# Edits to a minibinder against a Snodgrassella DUF4240 protein

The target is a DUF4240 domain-containing protein from Snodgrassella.

Target sequence: MESPPIWETVYYNIATYWMLISFMTLEPEQQLQYFEYPPLNQNDKDYERPTKNVLRALIISLGGRSFIDDFDDDENVLKKDEQFHKLLDDRDNTVYSYESFMESDYWIELRKAAKVLLDATEVGFYPDIPKPIEFDYLEELVDPPEFWD

Starting binder sequence: SDEEVMEEIRSILEEELSEDDVEEAMKLLRKAKNSSTHKRKLINFVFLVNHAMSAFRKAAIEEGSSDGVLSPDQQKKIDEAMDKALDFILN

Folding the sequences together gives this model.
């Protein structure tokens, strides 16, 4: 087994949060185009559980990352990153539905905070978000049984 | 010196990339090197890498690759150039 080159490891570790924050600035209708299949197709009840899993994966991937180490000398960015995480963490189980993702104040405010944060970094929108978007925890998000019910 | 390292990187890129793509890569390399903090250097390195990957994919397609898969020689060159760029940017 060959390990990847050093530049590639560094690139991937940095780029993931930038990509996720950029993704969070998109309108929800645009975000839907990045999922492997529409987990939020209101006419297909077979997608209820995959929808919940995808939205949980997104939230977990965002929650596990920050710009704190990347911008430790930029107070403005750090404040906005902190605010983003406060909003991310202020949630209950209702956030994991298609209806919430498309229309709720939780997701609306989170997208606004992502935009403010990305603007503060001045690095611009991530140039090529993959379709389908990749999350660190997408496979086997085996939640405690209470999450599924 | 800084100029010697930059010319070394340019030389590698010129073997595969168009003059326009090389100039854009060198612009991004200089921006990353001149960034004021370690973290901004790393973010700008990511922007350089995205450009380089796109440019090498284009070059591979022009040489007949389907889907832009790089040849072993092309992969070696982007690896060498980006490793040198990363070291240069951070030191």
């Amino acid at each position: 087994m060959e390990s990847p080159p050093i530049w590639e490891t560094v690139y991937y570790n940095i780029a993931t949060y930038w990509m996720l924050i950029s993704f969070m600035t998109l309108e929800p209708e645009q975000q839907l185009q990045y999922f492997e299949y529409p987990p939020l197709n209101q006419n297909d009840k077979d997608y209820e559980r995959p929808t919940k899993n995808v939205l949980r994966a997104l939230i977990i991937s965002l929650g596990g990352r920050s710009f704190i180490d990347d911008f430790d000398d930029d107070e403005n960015v750090l404040k906005k990153d902190e605010q983003f995480h406060k909003l991310l963490d202020d949630r209950d189980n209702t956030v994991y539905s298609y209806e919430s993702f498309m229309e709720s104040d939780y997701w609306i405010e989170l997208r606004k905070a992502a935009k403010v944060l990305l603007d503060a970094t001045e690095v611009g929108f991530y140039p090529d978000i993959p379709k389908p978007i990749e999350f660190d925890y997408l496979e086997e998000l085996v939640d405690p049984p209470e999450f599924w019910d | 010196s800084d100029e010697e390292v930059m010319e070394e990187i340019r030389s590698i890129l010129e073997e595969e990339l168009s003059e326009d793509d090389v100039e854009e890569a060198m612009k991004l390399l200089r921006k990353a090197k001149n960034s004021s903090t370690h973290k901004r250097k790393l973010i700008n390195f990511v922007f350089l890498v995205n450009h380089a990957m796109s440019a090498f994919r284009k070059a591979a397609i022009e040489e007949g690759s389907s889907d832009g898969v790089l040849s072993p020689d092309q992969q070696k060159k982007i690896d060498e150039a980006m490793d040198k760029a990363l070291d240069f940017i951070l030191n």

All structures and outcomes here come from computational predictions of the binding interface, not from measurements.

1. How does a mutant with p.Thr37Ile, p.Leu42Glu and p.Leu86Val compare with the starting binder, the initial baseline? It ranks lower and is set aside. In the baseline, the binder's loop residue Thr37 only grazes target Asp73, Leu42 in helix 3 rests against target Ile14, and Leu86 in helix 4 meets target Ile6, Trp7 and Val10. The mutant cannot be placed reliably on the target. A charge beside Ile14 or a shorter side chain at 86 could weaken hydrophobic packing, but neither is tested alone.

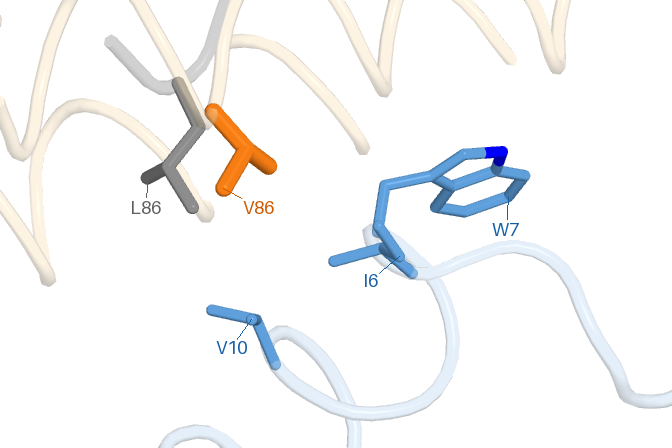
The p.Leu86Val edit, with the old side chain in gray, the new one in orange, and target Ile6, Trp7 and Val10 in blue. In every panel, a dashed line is a polar contact in that particular model; the description keeps to bonds found in a majority of the models.

2. What does p.Leu86Ile do on its own? Predicted binding is about the same, and the baseline keeps leucine. Binder Ile86 still lies against target Trp7 and Val10 but loses Ile6. A hydrophobic side chain of the same size appears to serve about as well, and the Ile6 contact seems dispensable.

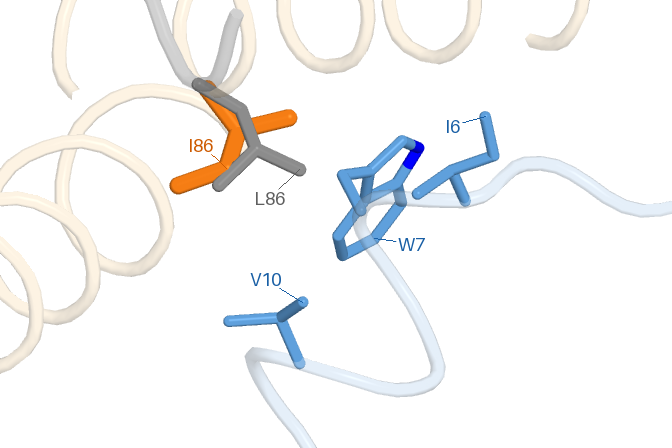
The p.Leu86Ile edit beside target Ile6, Trp7 and Val10.

3. What follows when p.Leu42Glu, p.Phe45Thr and p.Asp83Leu are combined? The mutant is predicted to bind far worse, so the baseline stays. Beforehand, binder Leu42 contacts target Ile14, while binder Phe45 in helix 3 and Asp83 in helix 4 both touch target Trp7, with Asp83 also hydrogen-bonding to its backbone. The new contacts are too uncertain to describe. Making hydrophobic interface positions polar is a plausible cost, though the edits' shares cannot be separated.

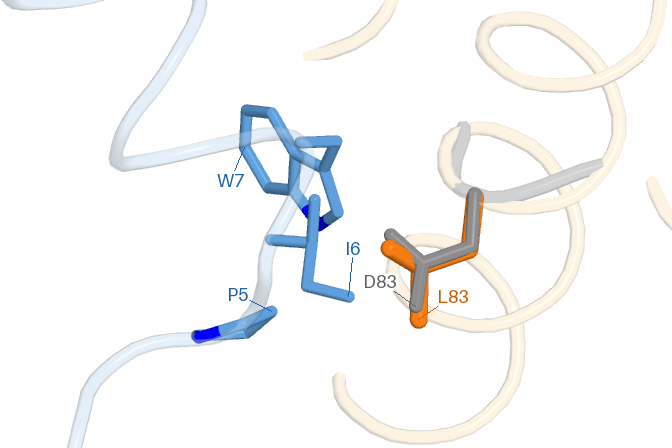
The p.Asp83Leu edit, overlaid on the baseline's pose, near target Pro5, Ile6 and Trp7.

4. How does p.Phe47Arg, in helix 3, fare? It ranks about level with the baseline and is not kept. Binder Phe47 leans on target Trp18, whereas Arg47 meets target Val123 and hydrogen-bonds to the backbone of Thr121. Binder Ile43 trades target Val123 for Asp70, and binder Lys39 loses target Phe71. Arginine's long stem and polar tip seem to find contacts that offset those lost.

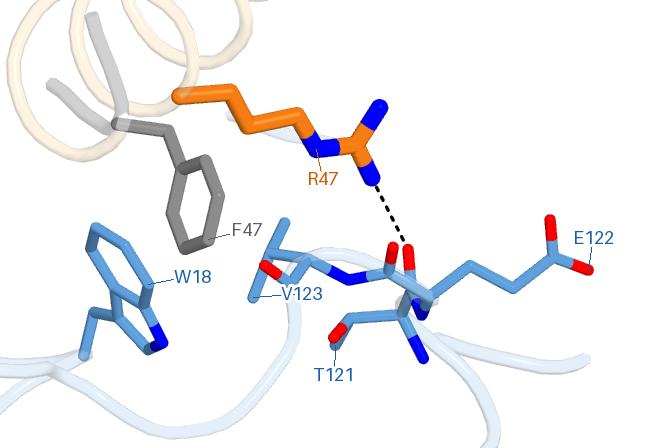
The p.Phe47Arg edit among target Trp18, Thr121, Glu122 and Val123.

5. What is the effect of p.Leu86Trp? The edit is computed to be unfavorable and is dropped. Binder Leu86 fits against target Ile6, Trp7 and Val10, but no dependable arrangement emerges with tryptophan. Since isoleucine is tolerated here, the bulky indole ring may simply be too large for the site.

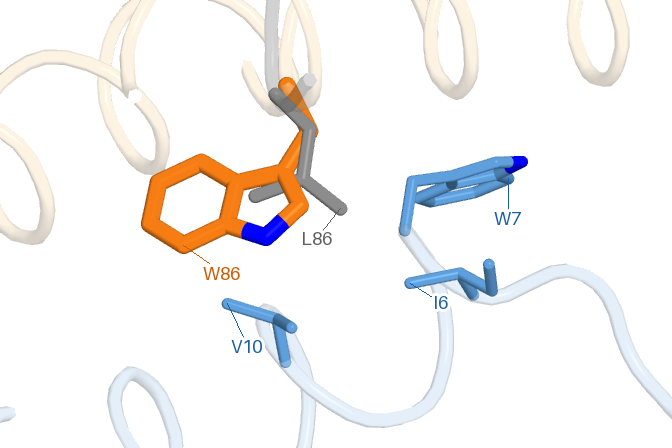
The p.Leu86Trp edit with target Ile6, Trp7 and Val10.

6. Where does a mutant with only p.Phe45Val rank? It ranks worse, and the baseline retains Phe45. That binder ring sits against target Trp7, while the valine mutant's placement is unresolved. Valine is also hydrophobic, so the result suggests that this position needs the reach or broad aromatic face of phenylalanine.

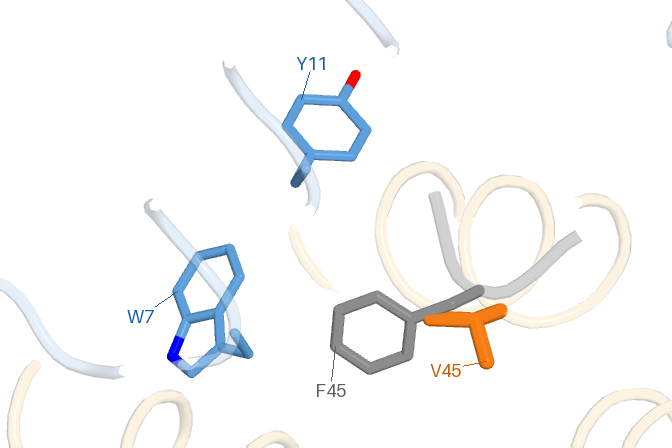
The p.Phe45Val edit next to target Trp7 and Tyr11.

7. What happens with p.Phe47Trp, p.Asn50Lys and p.Met82Val together? Predicted binding is weaker, and none is carried forward. In the baseline's helix 3, Phe47 contacts target Trp18, and Asn50 both touches and hydrogen-bonds to target Tyr11. Met82, in its helix 4, meets target Trp7. Crowding at 47, a lost hydrogen bond at 50 or shorter reach at 82 could each contribute, but there is no trustworthy model to distinguish them.

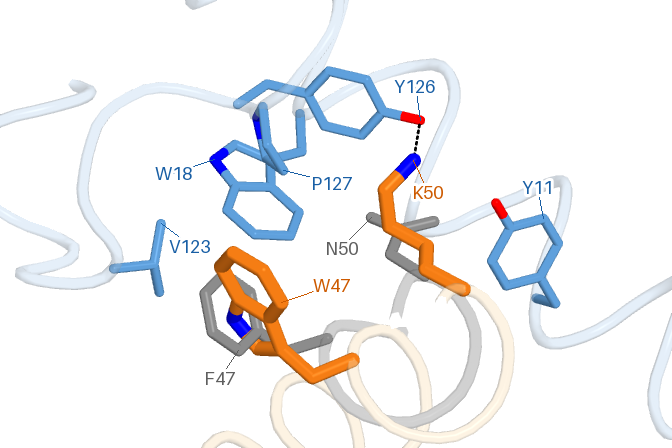
The p.Asn50Lys and p.Phe47Trp edits with target Tyr11, Trp18, Val123, Tyr126 and Pro127.

8. How do p.Val49Ala, p.Asp79Leu and p.Leu86Lys affect the design? Together they rank lower, leaving the baseline in place. Binder Val49, in helix 3, ordinarily lies against target Trp7 and Tyr11, and binder Asp79, in helix 4, touches target Pro5 and hydrogen-bonds to Trp7. The edits shrink the valine, remove the aspartate's hydrogen-bonding group and put a charge where binder Leu86 meets a hydrophobic patch. Any of these might matter, and the mutant's geometry is uncertain.

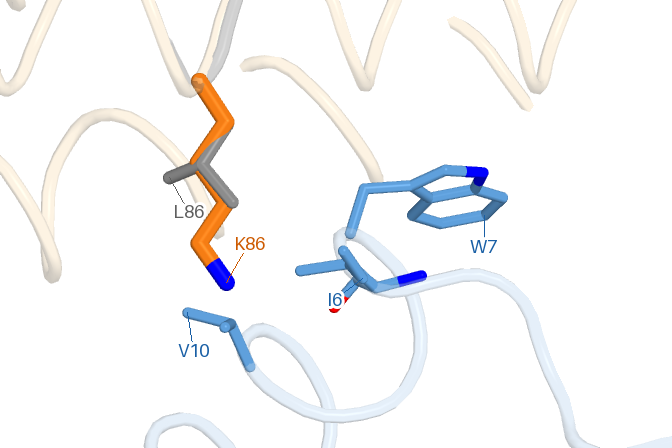
The p.Leu86Lys edit, superimposed on the baseline's pose, beside target Ile6, Trp7 and Val10.

9. What comes of p.Val49Ile, p.Ile78Asp and p.Leu86Met? The set is computed to be strongly unfavorable and is discarded. Binder Val49 and Leu86 both contact target Trp7 in the baseline, whereas Ile78, in binder helix 4, hardly reaches it. The mutant has no reliably modelled interface. Aspartate at 78 might disturb the binder's own packing, although the shape changes at 49 and 86 cannot be excluded.

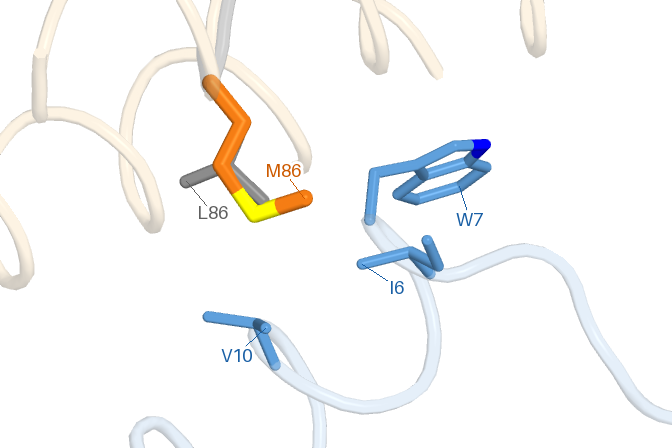
The p.Leu86Met edit, laid onto the baseline's pose, with target Ile6, Trp7 and Val10.

10. How does a mutant carrying p.Val46Ile, p.Asp79Ser and p.Ala85Met compare? It is predicted to bind worse, so the baseline holds. Binder Val46, in helix 3, nestles among target Tyr11, Ile14, Ala15 and Trp18. In the binder's helix 4, Asp79 hydrogen-bonds to target Trp7, and Ala85 has no consistent target partner. With the mutant's position in doubt, crowding at 46 and a lost bond at 79 remain only possibilities.

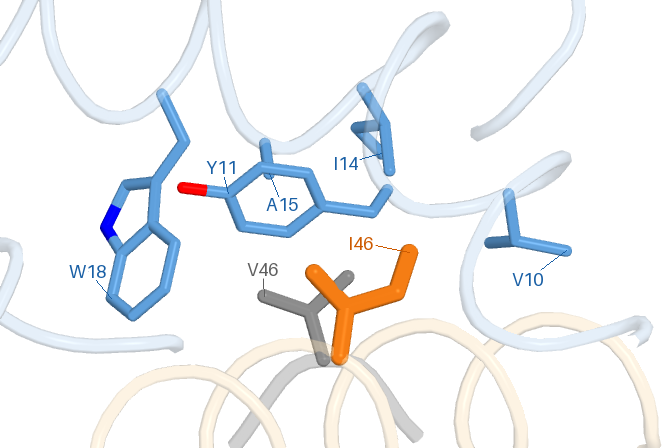
The p.Val46Ile edit amid target Val10, Tyr11, Ile14, Ala15 and Trp18.

11. What does p.Met53Trp, in helix 3, do to the ranking? It leaves the ranking essentially unchanged, and methionine stays. Binder Met53 contacts target Tyr11, and Trp53 extends this to Trp7 and Tyr12. However, binder Asp79 loses target Pro5, and binder Asp83 loses its hydrogen bond to the target's Trp7 backbone. The larger ring's gains may be cancelled by these losses.

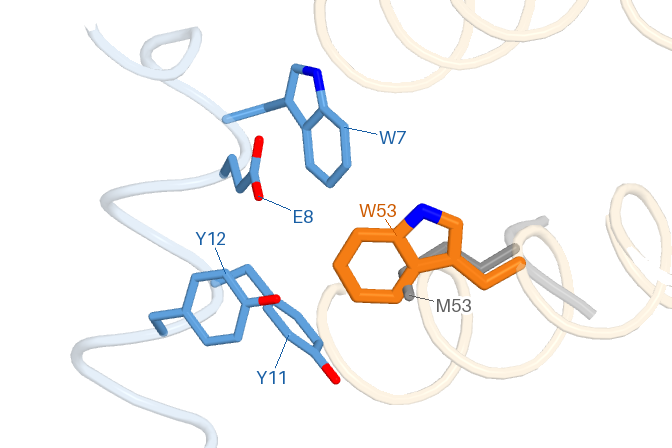
The p.Met53Trp edit near target Trp7, Glu8, Tyr11 and Tyr12.

12. What is predicted for p.Val46Lys? Predicted binding is much weaker, and the baseline keeps valine. Binder Val46 occupies the largely nonpolar patch of target Tyr11, Ile14, Ala15 and Trp18. The mutant yields no convincing bound structure, but a long, charged lysine would probably crowd this site and be costly to withdraw from water.

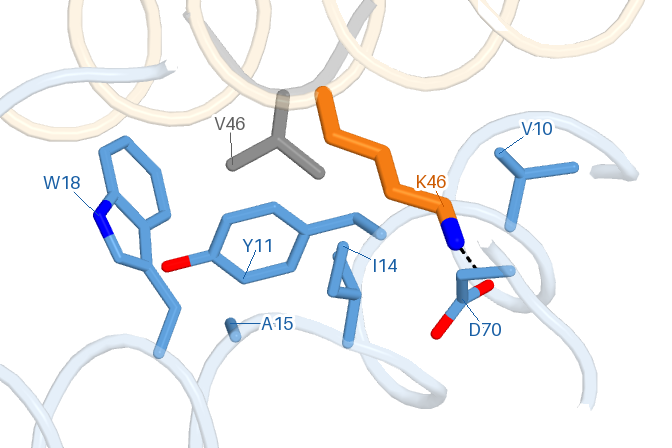
The p.Val46Lys edit with target Val10, Tyr11, Ile14, Ala15, Trp18 and Asp70.

13. How does the design respond to p.Arg40His, in helix 3? It ranks higher, and this mutant becomes the baseline. Binder Arg40 only brushes target Thr121, and His40 is similarly slight in its contact with target Glu122 and Val123. These marginal contacts do not explain the gain.

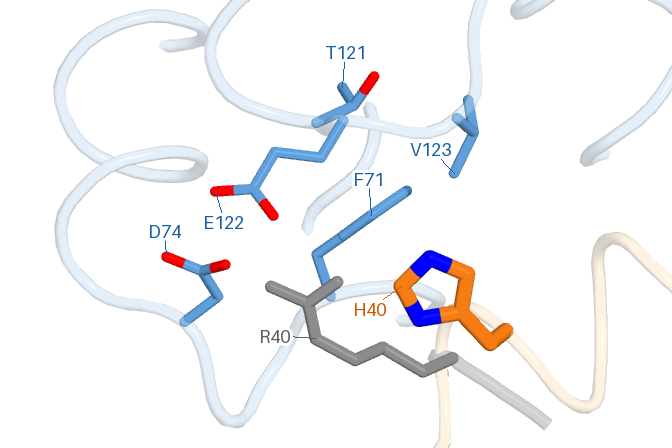
The p.Arg40His edit near target Phe71, Asp74, Thr121, Glu122 and Val123.

14. What results from adding p.His38Arg, p.Asp79Val and p.Asp83Arg? The mutant ranks far worse, and none of these edits is kept. In the baseline, His38 of helix 3 skims target Asp70, while binder Asp79 and Asp83 hydrogen-bond to target Trp7, the latter to its backbone. Replacing both aspartates may loosen the hold on Trp7. The new contacts cannot be read with confidence, however, and no edit can be singled out.

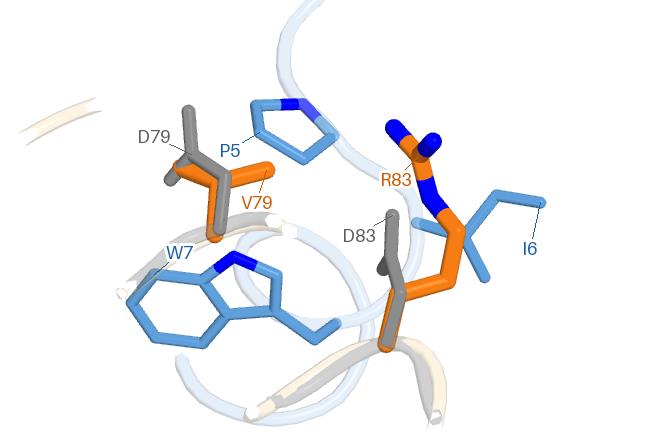
The p.Asp79Val and p.Asp83Arg edits, overlaid on the baseline's pose, beside target Pro5, Ile6 and Trp7.

15. What results from p.His38Lys, p.Ile43Ala and p.Asp83Leu? This mutant is predicted to bind far better and becomes the baseline with all three edits. Where His38 scarcely met target Asp70, binder Lys38 forms a salt bridge with target Asp72, hydrogen-bonds to the Asp69 backbone and lies along Asp70 and Asp73, with its own backbone bonding to Asp73. Binder Ala43, in helix 3, keeps target Trp18 and Val123 but gives up Ile14. Binder Leu83 loses the bond to target Trp7 and only grazes it, and binder Leu86 loses target Ile6. Meanwhile, binder Lys39 gains a salt bridge with target Glu122, contact with Thr121 and a hydrogen bond to the Ala120 backbone. Pairing lysines with acidic loops is a likely source of the gain, but the credit belongs to the set.

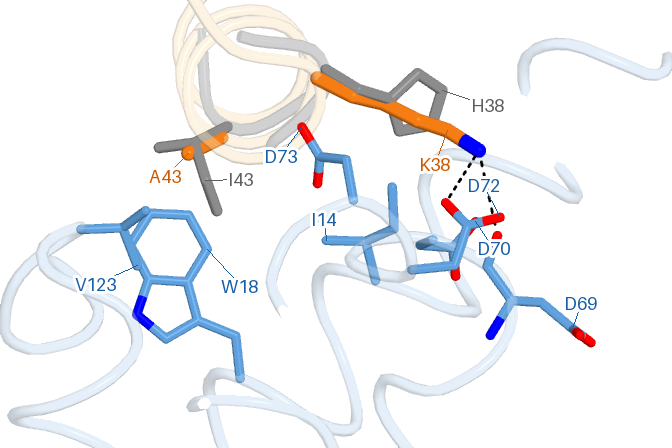
The p.His38Lys and p.Ile43Ala edits with target Ile14, Trp18, Asp69, Asp70, Asp72, Asp73 and Val123.

16. Where does p.Lys38Phe place the design? It ranks far lower, so lysine remains. Binder Phe38 makes only glancing contact with target Asp70 and Asp73, without the salt bridge to Asp72 or the hydrogen bonds to Asp69 and Asp73. This single edit supports the inference that the acidic loop favors a flexible, positively charged partner over a nonpolar ring.

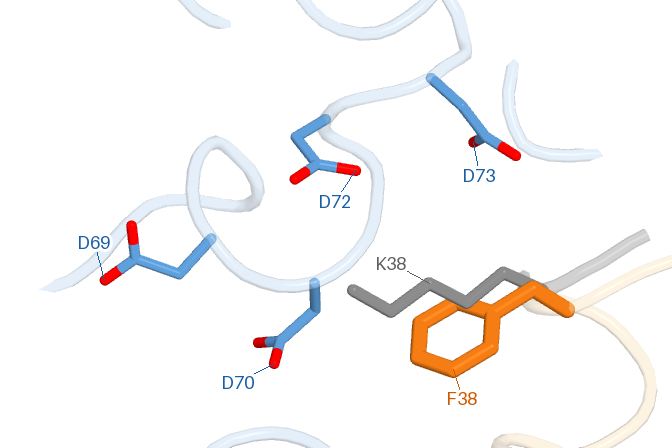
The p.Lys38Phe edit beside target Asp69, Asp70, Asp72 and Asp73.

17. What is the effect of p.Phe47Leu? The edit is computed to be favorable and joins the baseline. Binder Leu47 contacts target Trp18 and Pro127, just as Phe47 does in the preceding baseline. Elsewhere, binder Asn50 gains a hydrogen bond to target Tyr126, and the backbone of binder Lys39 bonds to target Asp73. The smaller side chain may let helix 3 settle more snugly while preserving its hydrophobic contacts.

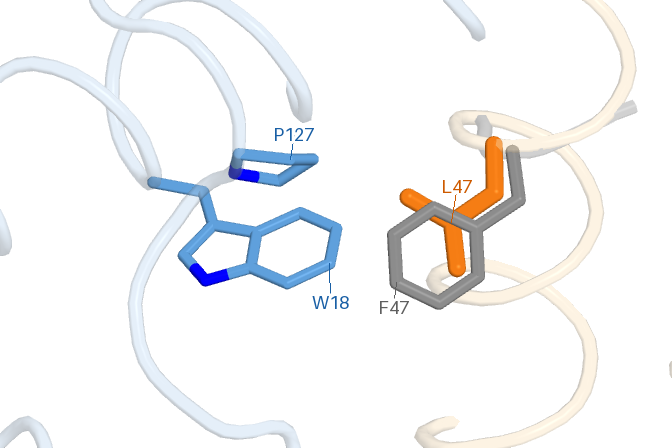
The p.Phe47Leu edit next to target Trp18 and Pro127.

18. How does p.Asp79Tyr fare? Predicted binding is weaker, and aspartate is retained. Binder Asp79 hydrogen-bonds to target Trp7. Tyr79 bonds to Trp7 through its own backbone, lies against target Trp7 and Glu8, and hydrogen-bonds to Glu8. Binder Leu83 also gains contact with Trp7, but binder Lys39 loses its backbone bond to target Asp73. The bulkier residue may shift the binder at the acidic loop's expense, though the contacts do not settle this.

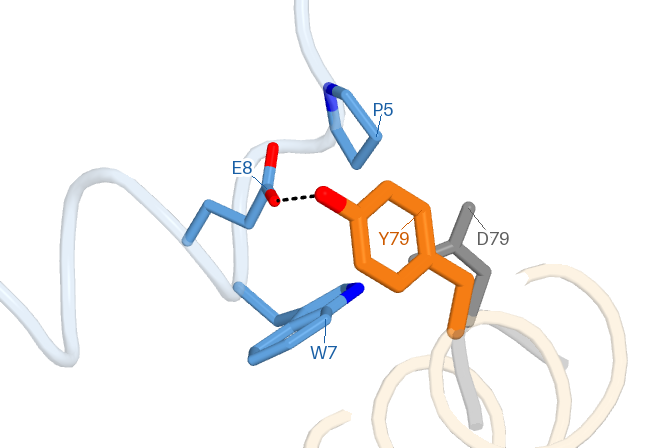
The p.Asp79Tyr edit near target Pro5, Trp7 and Glu8.

The best design overall is mutant 17, which carries p.His38Lys, p.Arg40His, p.Ile43Ala, p.Phe47Leu and p.Asp83Leu. It ranks far higher than the starting binder, and its interface is predicted with confidence.

Final binder sequence: SDEEVMEEIRSILEEELSEDDVEEAMKLLRKAKNSSTKKHKLANFVLLVNHAMSAFRKAAIEEGSSDGVLSPDQQKKIDEAMLKALDFILN

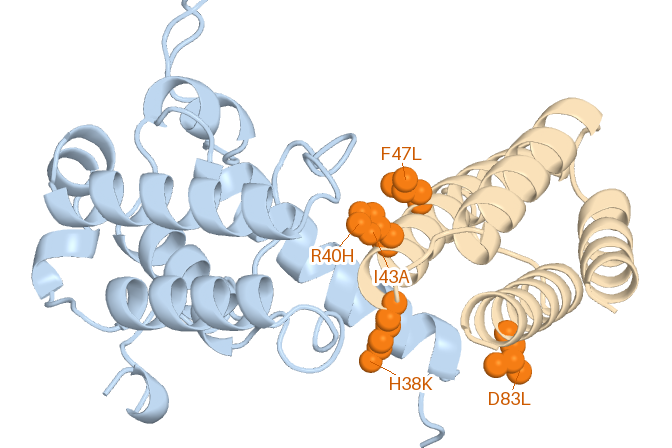
The whole final complex, with the target in pale blue, the binder in pale orange and side chains that differ from the start as orange spheres.

The predictions favor a binder that covers the target's hydrophobic helical face, from Trp7 to Trp18, with closely fitted side chains. Binder Leu42 and Val46 meet target Ile14, while binder Phe45, Val49, Met82 and Leu86 gather around target Trp7. The favored choices are phenylalanine at 45, a small hydrophobic residue such as valine at 46, leucine over phenylalanine at 47, and leucine or isoleucine at 86. Position 53 accepts methionine or tryptophan. Compact polar residues supply hydrogen bonds, from binder Asn50 to target Tyr11 and Tyr126 and from binder Asp79 to target Trp7.

At the target's acidic loops, the predictions favor positive charge, with binder Lys38 pairing with target Asp72 and binder Lys39 with target Asp74 and Glu122. Histidine outranks arginine at binder position 40 and, in the final design, hydrogen-bonds to the target's Glu122 backbone. Binder Ala43 and Leu83 are supported only as part of a set.

The clearest things to avoid are phenylalanine at 38 and lysine at 46, followed by valine at 45, tyrosine at 79 and tryptophan at 86. Charges at 42, 78 and 86 are also suspect, although they appear only alongside other edits.